The binder covered a patch of diguanylate cyclase from Vibrio cholerae where helices and strands surround a short, glycine-containing loop. Acidic and basic side chains lay there beside a few hydrophobic ones. The binder, a 74-residue minibinder, met this surface with its second and third helices.

Target sequence: MNRRAFKQQLSHALIKAKRSNMKLALLFFDLDKFKEINDTKGHEVGDLVLQEIAQRLKGSIRESDFCGRLGGDEFVVCLDLLQDHSGVINKAYQMLEKLQKPLQLNQESLEIGVSIGVALYPEQATQVPELLRIADEAMYTAKHQSGNTVYCAHQDKHDHTSLVS

Starting binder: MTLEELLKGFDLNTLDQLFQAGFAVRWEIGDVEDYAKEKGDKELYREYSRLFDEIKEYFEKRMDEEIAKIEAQQ

Predicted starting complex, target first:
Amino acid sequence: MNRRAFKQQLSHALIKAKRSNMKLALLFFDLDKFKEINDTKGHEVGDLVLQEIAQRLKGSIRESDFCGRLGGDEFVVCLDLLQDHSGVINKAYQMLEKLQKPLQLNQESLEIGVSIGVALYPEQATQVPELLRIADEAMYTAKHQSGNTVYCAHQDKHDHTSLVS
Amino acid sequence: MTLEELLKGFDLNTLDQLFQAGFAVRWEIGDVEDYAKEKGDKELYREYSRLFDEIKEYFEKRMDEEIAKIEAQQ
Repeated sequence: MNRRAFKQQLSHALIKAKRSNMKLALLFFDLDKFKEINDTKGHEVGDLVLQEIAQRLKGSIRESDFCGRLGGDEFVVCLDLLQDHSGVINKAYQMLEKLQKPLQLNQESLEIGVSIGVALYPEQATQVPELLRIADEAMYTAKHQSGNTVYCAHQDKHDHTSLVS
Repeated sequence: MTLEELLKGFDLNTLDQLFQAGFAVRWEIGDVEDYAKEKGDKELYREYSRLFDEIKEYFEKRMDEEIAKIEAQQ
């Protein structure tokens, strides 16, 4: 799904969640050191990495969930139709585990870390622009604290995000 | 489109403004990447993929600098 289609679907999901008193989570993904892969292995290998990551993301979400590519090495997922957010951080770590598995590309085996930022509707924000910004900020935090981890500013005392170095 | 053209009109003086501008600019670049991919224009796609990387590096550096200022205060 492209960026524009993702934003439209997110807007519709928020309207629906408000009407039904349901929740959702927005997950931003950034491939750690992806520029180094392009610089050392060439852009053709980098494109294969992006294709594989996109396939793994698509295979890790439910039919009610949706994903998109923001551009470059950045991806986004919406976990839709949640009654609560108690399992969101665990789901994010499960997705991280799948994404960081070795990539078999052109007779090469590559490993890449993934930084994940989480934003929670409605607890952190109720509008699309603010949710997107919160998820982006959380992704930056995950990347610059350690990389290859999950970060969510909300309820991080109950989650394992602060335990990853 | 150049980095300078994409940054025109943004106020980049605070950490919050840096995050907001960085996100907005990356979305603009992503629209061009999507268009280039749909048209099979490999040269345009490659150019804007490089620009996306440059923009990320720029804003990450600026955000790191602003965070360092905040940490130096306490």

All structures and binding effects described here were computed, not measured. Each candidate was made from, and compared with, the best design so far, called the reference. Swaps always refer to binder residues.

## Candidate 1

With Asp34Leu in place, predicted binding rose sharply. Asp34, in helix 2, had formed a salt bridge with target Arg3, whereas leucine packed against target Arg3, Arg69 and Gly71. Arginine has a hydrocarbon stem and glycine leaves backbone exposed, so this spot probably suited nonpolar packing better than a charge pair. This became the reference.

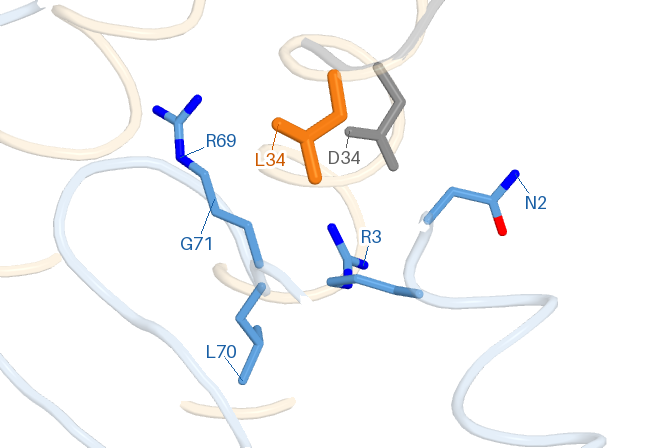
Asp34Leu near target Arg3, Arg69 and Gly71, with the old side chain gray, the new one orange and target residues blue. The close-ups each come from a single predicted structure, whose polar contacts are dashed; the text counts only contacts that most of the models share.

## Candidate 2

The swap Glu33Arg made the predicted hold much looser. Glu33, in helix 2, had paired with target Arg69, rested on Gly71 and hydrogen-bonded to the Gly72 backbone. The arginine variant could not be placed reliably, perhaps because attraction to Arg69 had turned into repulsion.

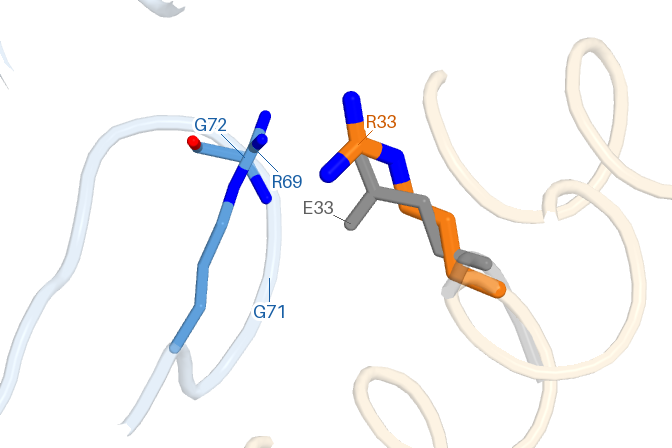
Glu33Arg near target Arg69, Gly71 and Gly72.

## Candidate 3

With Glu5Lys + Phe19Leu + Lys37Glu, the binder was expected to bind about as well as the reference. Position 5, in helix 1, made no lasting contact either way. In helix 2, Leu19 kept phenylalanine's packing on target Glu137 and Tyr140, while Glu37 replaced a like-charge encounter with target Arg69 by a salt bridge. The better charge match brought no evident net gain, and the reference stayed.

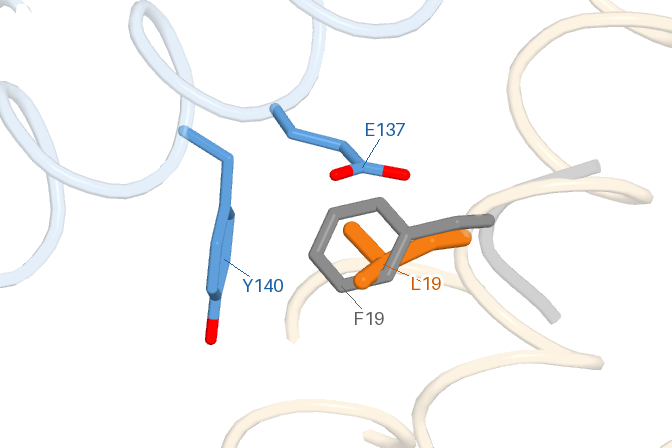
Phe19Leu beside target Glu137 and Tyr140.

## Candidate 4

Phe23Thr + Lys37Glu + Glu60Asp left modelled binding roughly where it was. Phe23, in helix 2, had lain against target Phe28, Leu132 and Asp136; threonine instead hydrogen-bonded to Asp136. Glu37 again paired with target Arg69, and the shorter Asp60, in helix 3, kept the salt bridge to target Lys143. The set was not adopted.

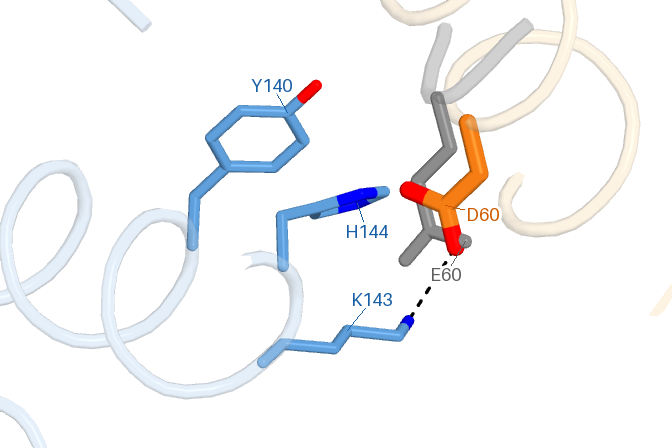
Glu60Asp near target Tyr140, Lys143 and His144.

## Candidate 5

Phe23Thr alone yielded a predicted binder about equivalent to the reference. Threonine again traded the ring's packing for a hydrogen bond to target Asp136. Binder Trp27 picked up the contact with target Phe28, though it lost its backbone hydrogen bond to target Arg3. These exchanges may have balanced out. The reference was unchanged.

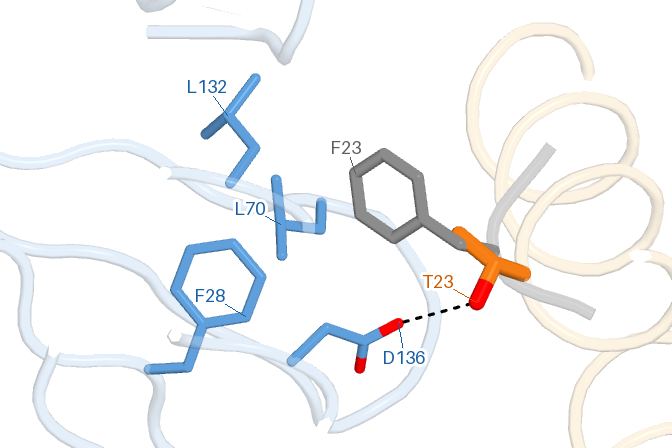
Phe23Thr near target Phe28, Leu132 and Asp136.

## Candidate 6

With Arg26Gln + Gly30Asn + Glu33Trp + Asp64Gln, predicted binding fell steeply. In the reference, Arg26 bridged target Glu74 and Asp136, Gly30 made a backbone hydrogen bond with target Arg3, Glu33 paired with target Arg69, and Asp64 hydrogen-bonded to target Tyr140. No trustworthy pose emerged. Lost charges and added bulk were both plausible causes, but no single swap could be blamed.

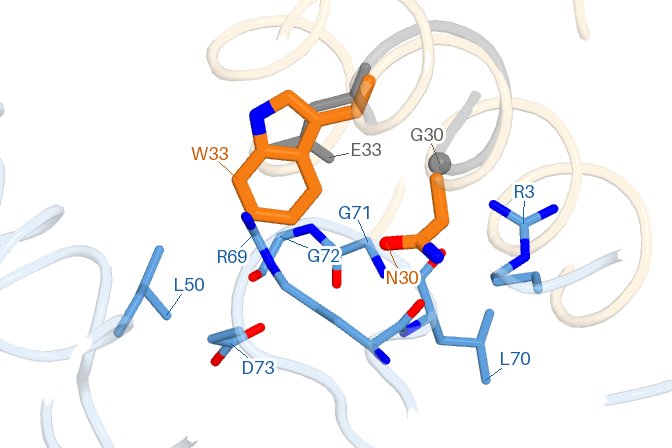
Glu33Trp and Gly30Asn laid onto the earlier design's pose, near target Arg3, Arg69 and Gly71.

## Candidate 7

Phe52Glu greatly loosened the computed hold on the target. The Phe52 ring, in helix 3, had rested on target Gly71, Gly72 and Glu74, and without it the binding position became uncertain. Glutamate presumably gave up that flat packing surface while bringing negative charge toward target Asp73 and Glu74.

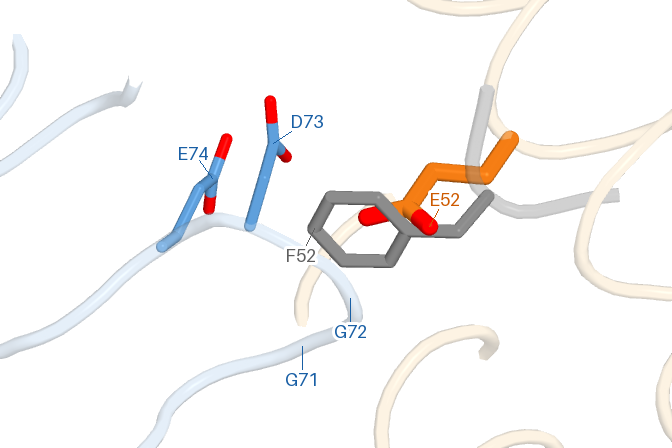
Phe52Glu near target Gly71, Gly72, Asp73 and Glu74.

## Candidate 8

Carrying Arg26Leu + Glu33Asn + Leu34Glu, the binder was predicted to bind far worse. The swaps removed the acid-pairing charge of Arg26, the charge with which Glu33 met target Arg69, and the leucine that packed on target Arg3, Arg69 and Gly71. With no dependable pose, their separate costs remained unknown.

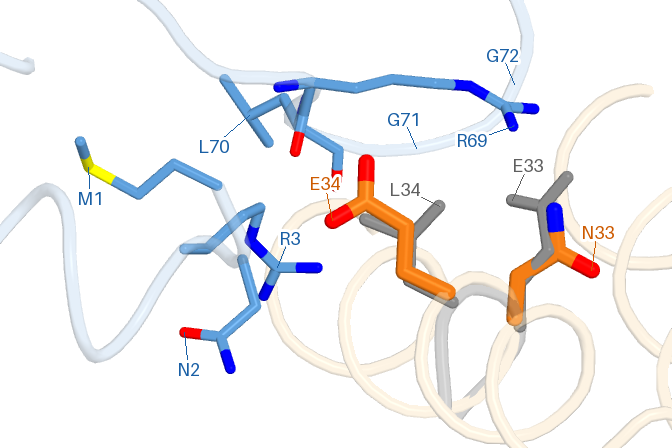
Leu34Glu and Glu33Asn laid onto the earlier design's pose, near target Arg3, Arg69 and Gly72.

## Candidate 9

Gly22Ser + Phe23Thr + Glu60Asp shifted predicted binding favorably. Thr23 hydrogen-bonded to target Asp136, Asp60 retained target Lys143, and binder Asp53 gained contacts with target Lys35 and Asn38. Like the glycine before it, Ser22 had no regular target partner. Serine might have steadied helix 2, since glycine favors helices poorly, but that swap was never tested alone. All three were carried forward as the new reference.

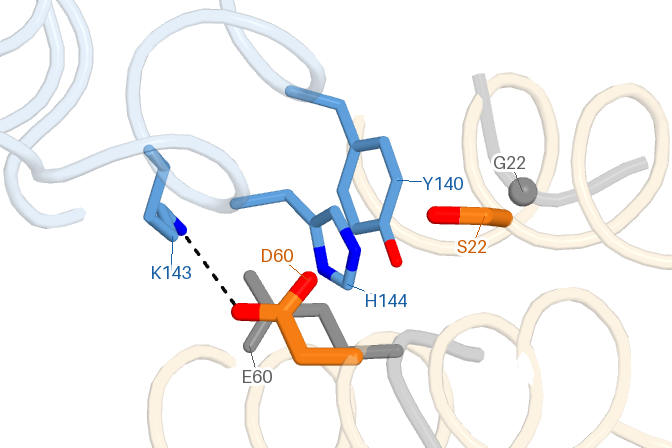
Glu60Asp and Gly22Ser, with target Tyr140, Lys143 and His144.

## Candidate 10

Thr23Phe + Arg46Glu + Phe52Arg yielded a much looser predicted binder. Phe23 recovered its original packing. Arg46, in helix 3, had touched target His43 and paired with Asp47; glutamate kept neither contact. Arg52 bonded to the backbone of target Leu70 and Gly71 and paired with Glu74, but binder Glu33 lost its bridge to target Arg69. The new polar contacts apparently could not offset the combined losses.

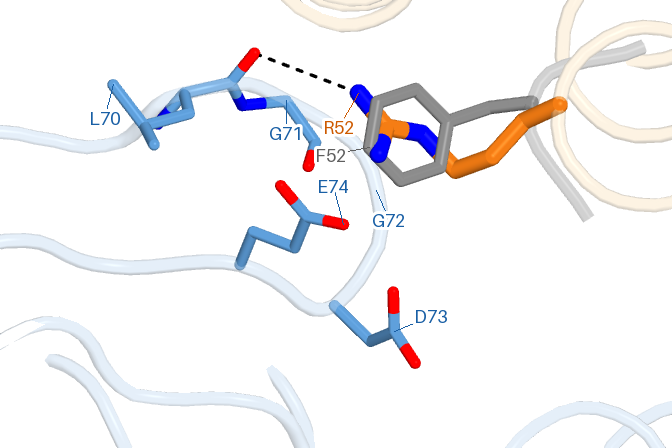
Phe52Arg near target Leu70, Gly71, Gly72 and Glu74.

## Candidate 11

With Glu5Lys + Phe19Leu + Lys37Glu + Ile55Ala, predicted binding rose. Leu19 still packed on target Glu137 but no longer on Tyr140, and Glu37 formed its salt bridge with target Arg69. Positions 5 and 55 made no persistent target contact before or after. The first three swaps had been neutral together in candidate 3, so Ala55 or the changed background may have mattered; the contacts did not settle it. This became the reference.

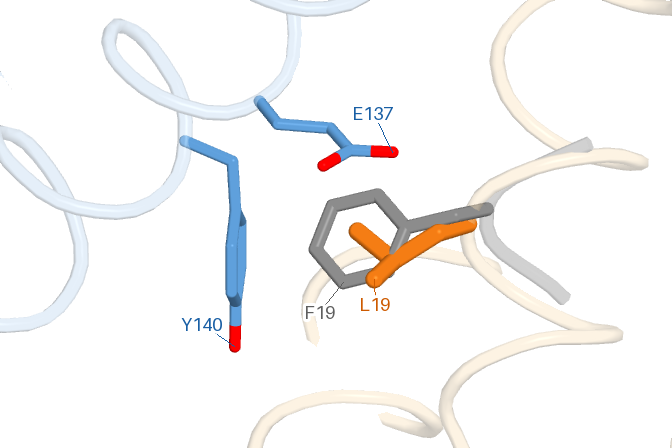
Phe19Leu with target Glu137 and Tyr140.

## Candidate 12

Glu33Ser + Asp60Ala + Asp64Asn loosened the modelled hold. Ser33 lost the salt bridge to target Arg69 and only grazed Gly71 and Gly72. Ala60 lost target Lys143 and merely brushed Tyr140. Asn64 preserved aspartate's hydrogen bonds to target Tyr140 and His144, which made the two missing salt bridges the likelier explanation. The reference stood.

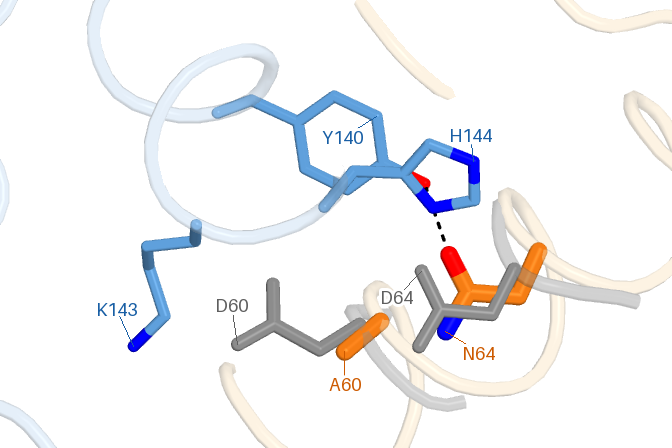
Asp64Asn and Asp60Ala near target Tyr140, Lys143 and His144.

## Candidate 13

With Glu33Lys, the binder was expected to bind far worse. Glutamate had engaged target Arg69 and the Gly72 backbone, whereas the lysine variant found no convincing pose. Both basic residues tried here thus behaved alike, suggesting that this position needed a negative charge facing Arg69.

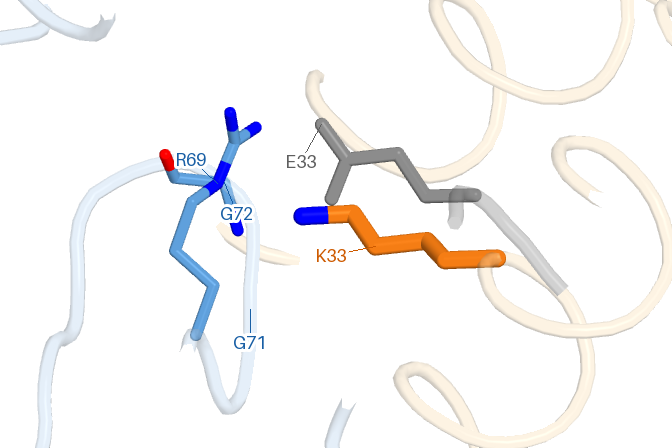
Glu33Lys beside target Arg69, Gly71 and Gly72.

## Candidate 14

Arg26Glu + Trp27Gln + Arg50Gln + Glu57Thr shifted computed binding strongly for the worse. Arg26 had paired with target Glu74 and Asp136, and Trp27 had packed on target Arg3, Phe28 and Leu132. In helix 3, Arg50 had only skimmed target His43, while Glu57 lay against Lys35. The variant's placement was unresolved. Putting an acid beside two acids and removing a large ring were plausible causes, though neither was isolated.

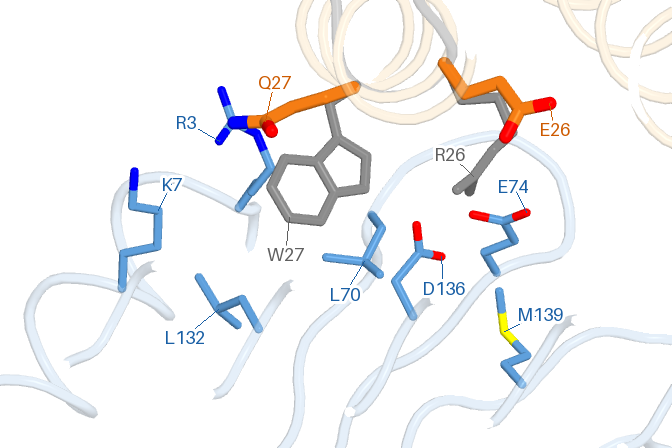
Trp27Gln and Arg26Glu laid onto the earlier design's pose, near target Arg3, Glu74, Leu132 and Asp136.

## Candidate 15

Asp31Glu + Leu34Asp + Asp53Lys gave a far weaker predicted binder. Glu31 lost aspartate's salt bridge to target Arg3. Asp34 touched target Asn2 and hydrogen-bonded to the Arg3 backbone, but gave up leucine's packing on Arg69 and Gly71. Lys53 lost target Lys35 and Asn38 without pairing with nearby Asp73. Binder Glu33 also lost its partners. The result fitted a preference for leucine at 34, although the other swaps could have contributed.

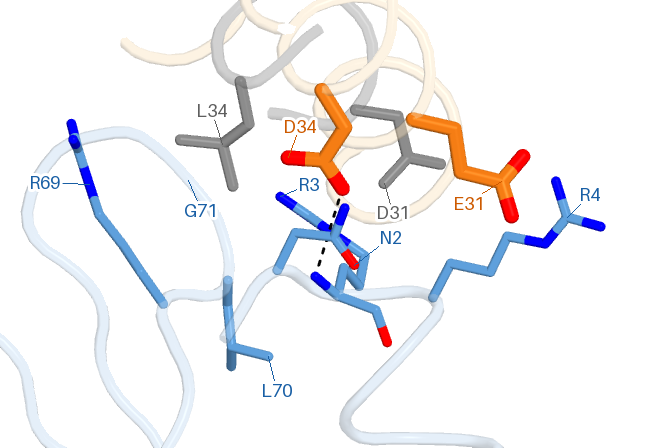
Leu34Asp and Asp31Glu near target Asn2, Arg3, Arg69 and Gly71.

## Candidate 16

With Phe52Tyr in place, predicted binding fell. Tyrosine kept the ring's packing on target Gly71, Gly72 and Glu74 and added hydrogen bonds to Glu74 and the Gly71 backbone. The contacts alone did not explain the decline. Burying a polar group may have cost more than those bonds returned, which would also fit the glutamate and arginine variants.

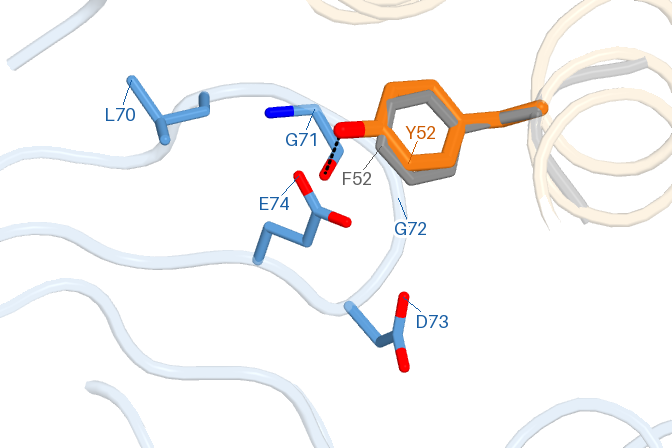
Phe52Tyr near target Gly71, Gly72 and Glu74.

## The final design

Candidate 11 was the best overall, with a confidently modelled interface and far better predicted binding than the start. It carried Glu5Lys + Phe19Leu + Gly22Ser + Phe23Thr + Asp34Leu + Lys37Glu + Ile55Ala + Glu60Asp.

Final binder: MTLEKLLKGFDLNTLDQLLQASTAVRWEIGDVELYAEEKGDKELYREYSRLFDEAKEYFDKRMDEEIAKIEAQQ

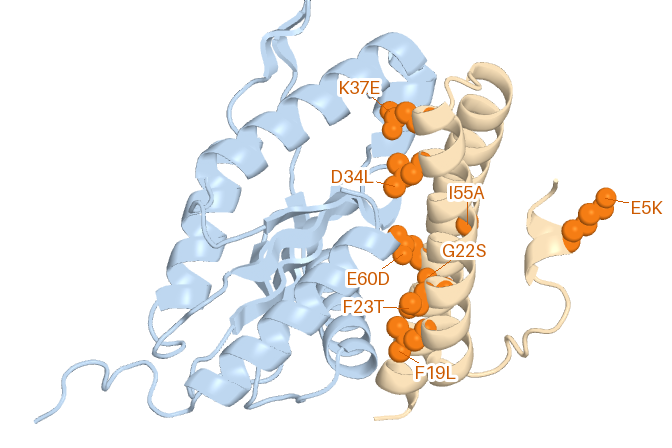
The final complex, with the target pale blue, the binder pale orange and side chains that differ from the start as orange spheres.

## What the predictions favored

The clearest preferences lay around the target's Arg69 and its Gly71–Gly72 segment. There the predictions favored leucine at binder position 34, glutamate at 33 and phenylalanine at 52, each supported by single swaps.

Evidence elsewhere came mostly from grouped swaps. It favored keeping binder Arg26 against target Glu74 and Asp136, Trp27 against target Phe28 and Leu132, and Arg46 against target Asp47. Acids at binder positions 31, 37 and 60 met target Arg3, Arg69 and Lys143, respectively, while Asp53 engaged target Lys35 and Asn38. Smaller side chains were tolerated at binder positions 19 and 23.

The predictions argued against positive charge at binder position 33, an acid at 34, and charged or hydroxyl-bearing replacements for Phe52. An extra hydrogen bond or salt bridge was not, by itself, a reliable route to tighter predicted binding.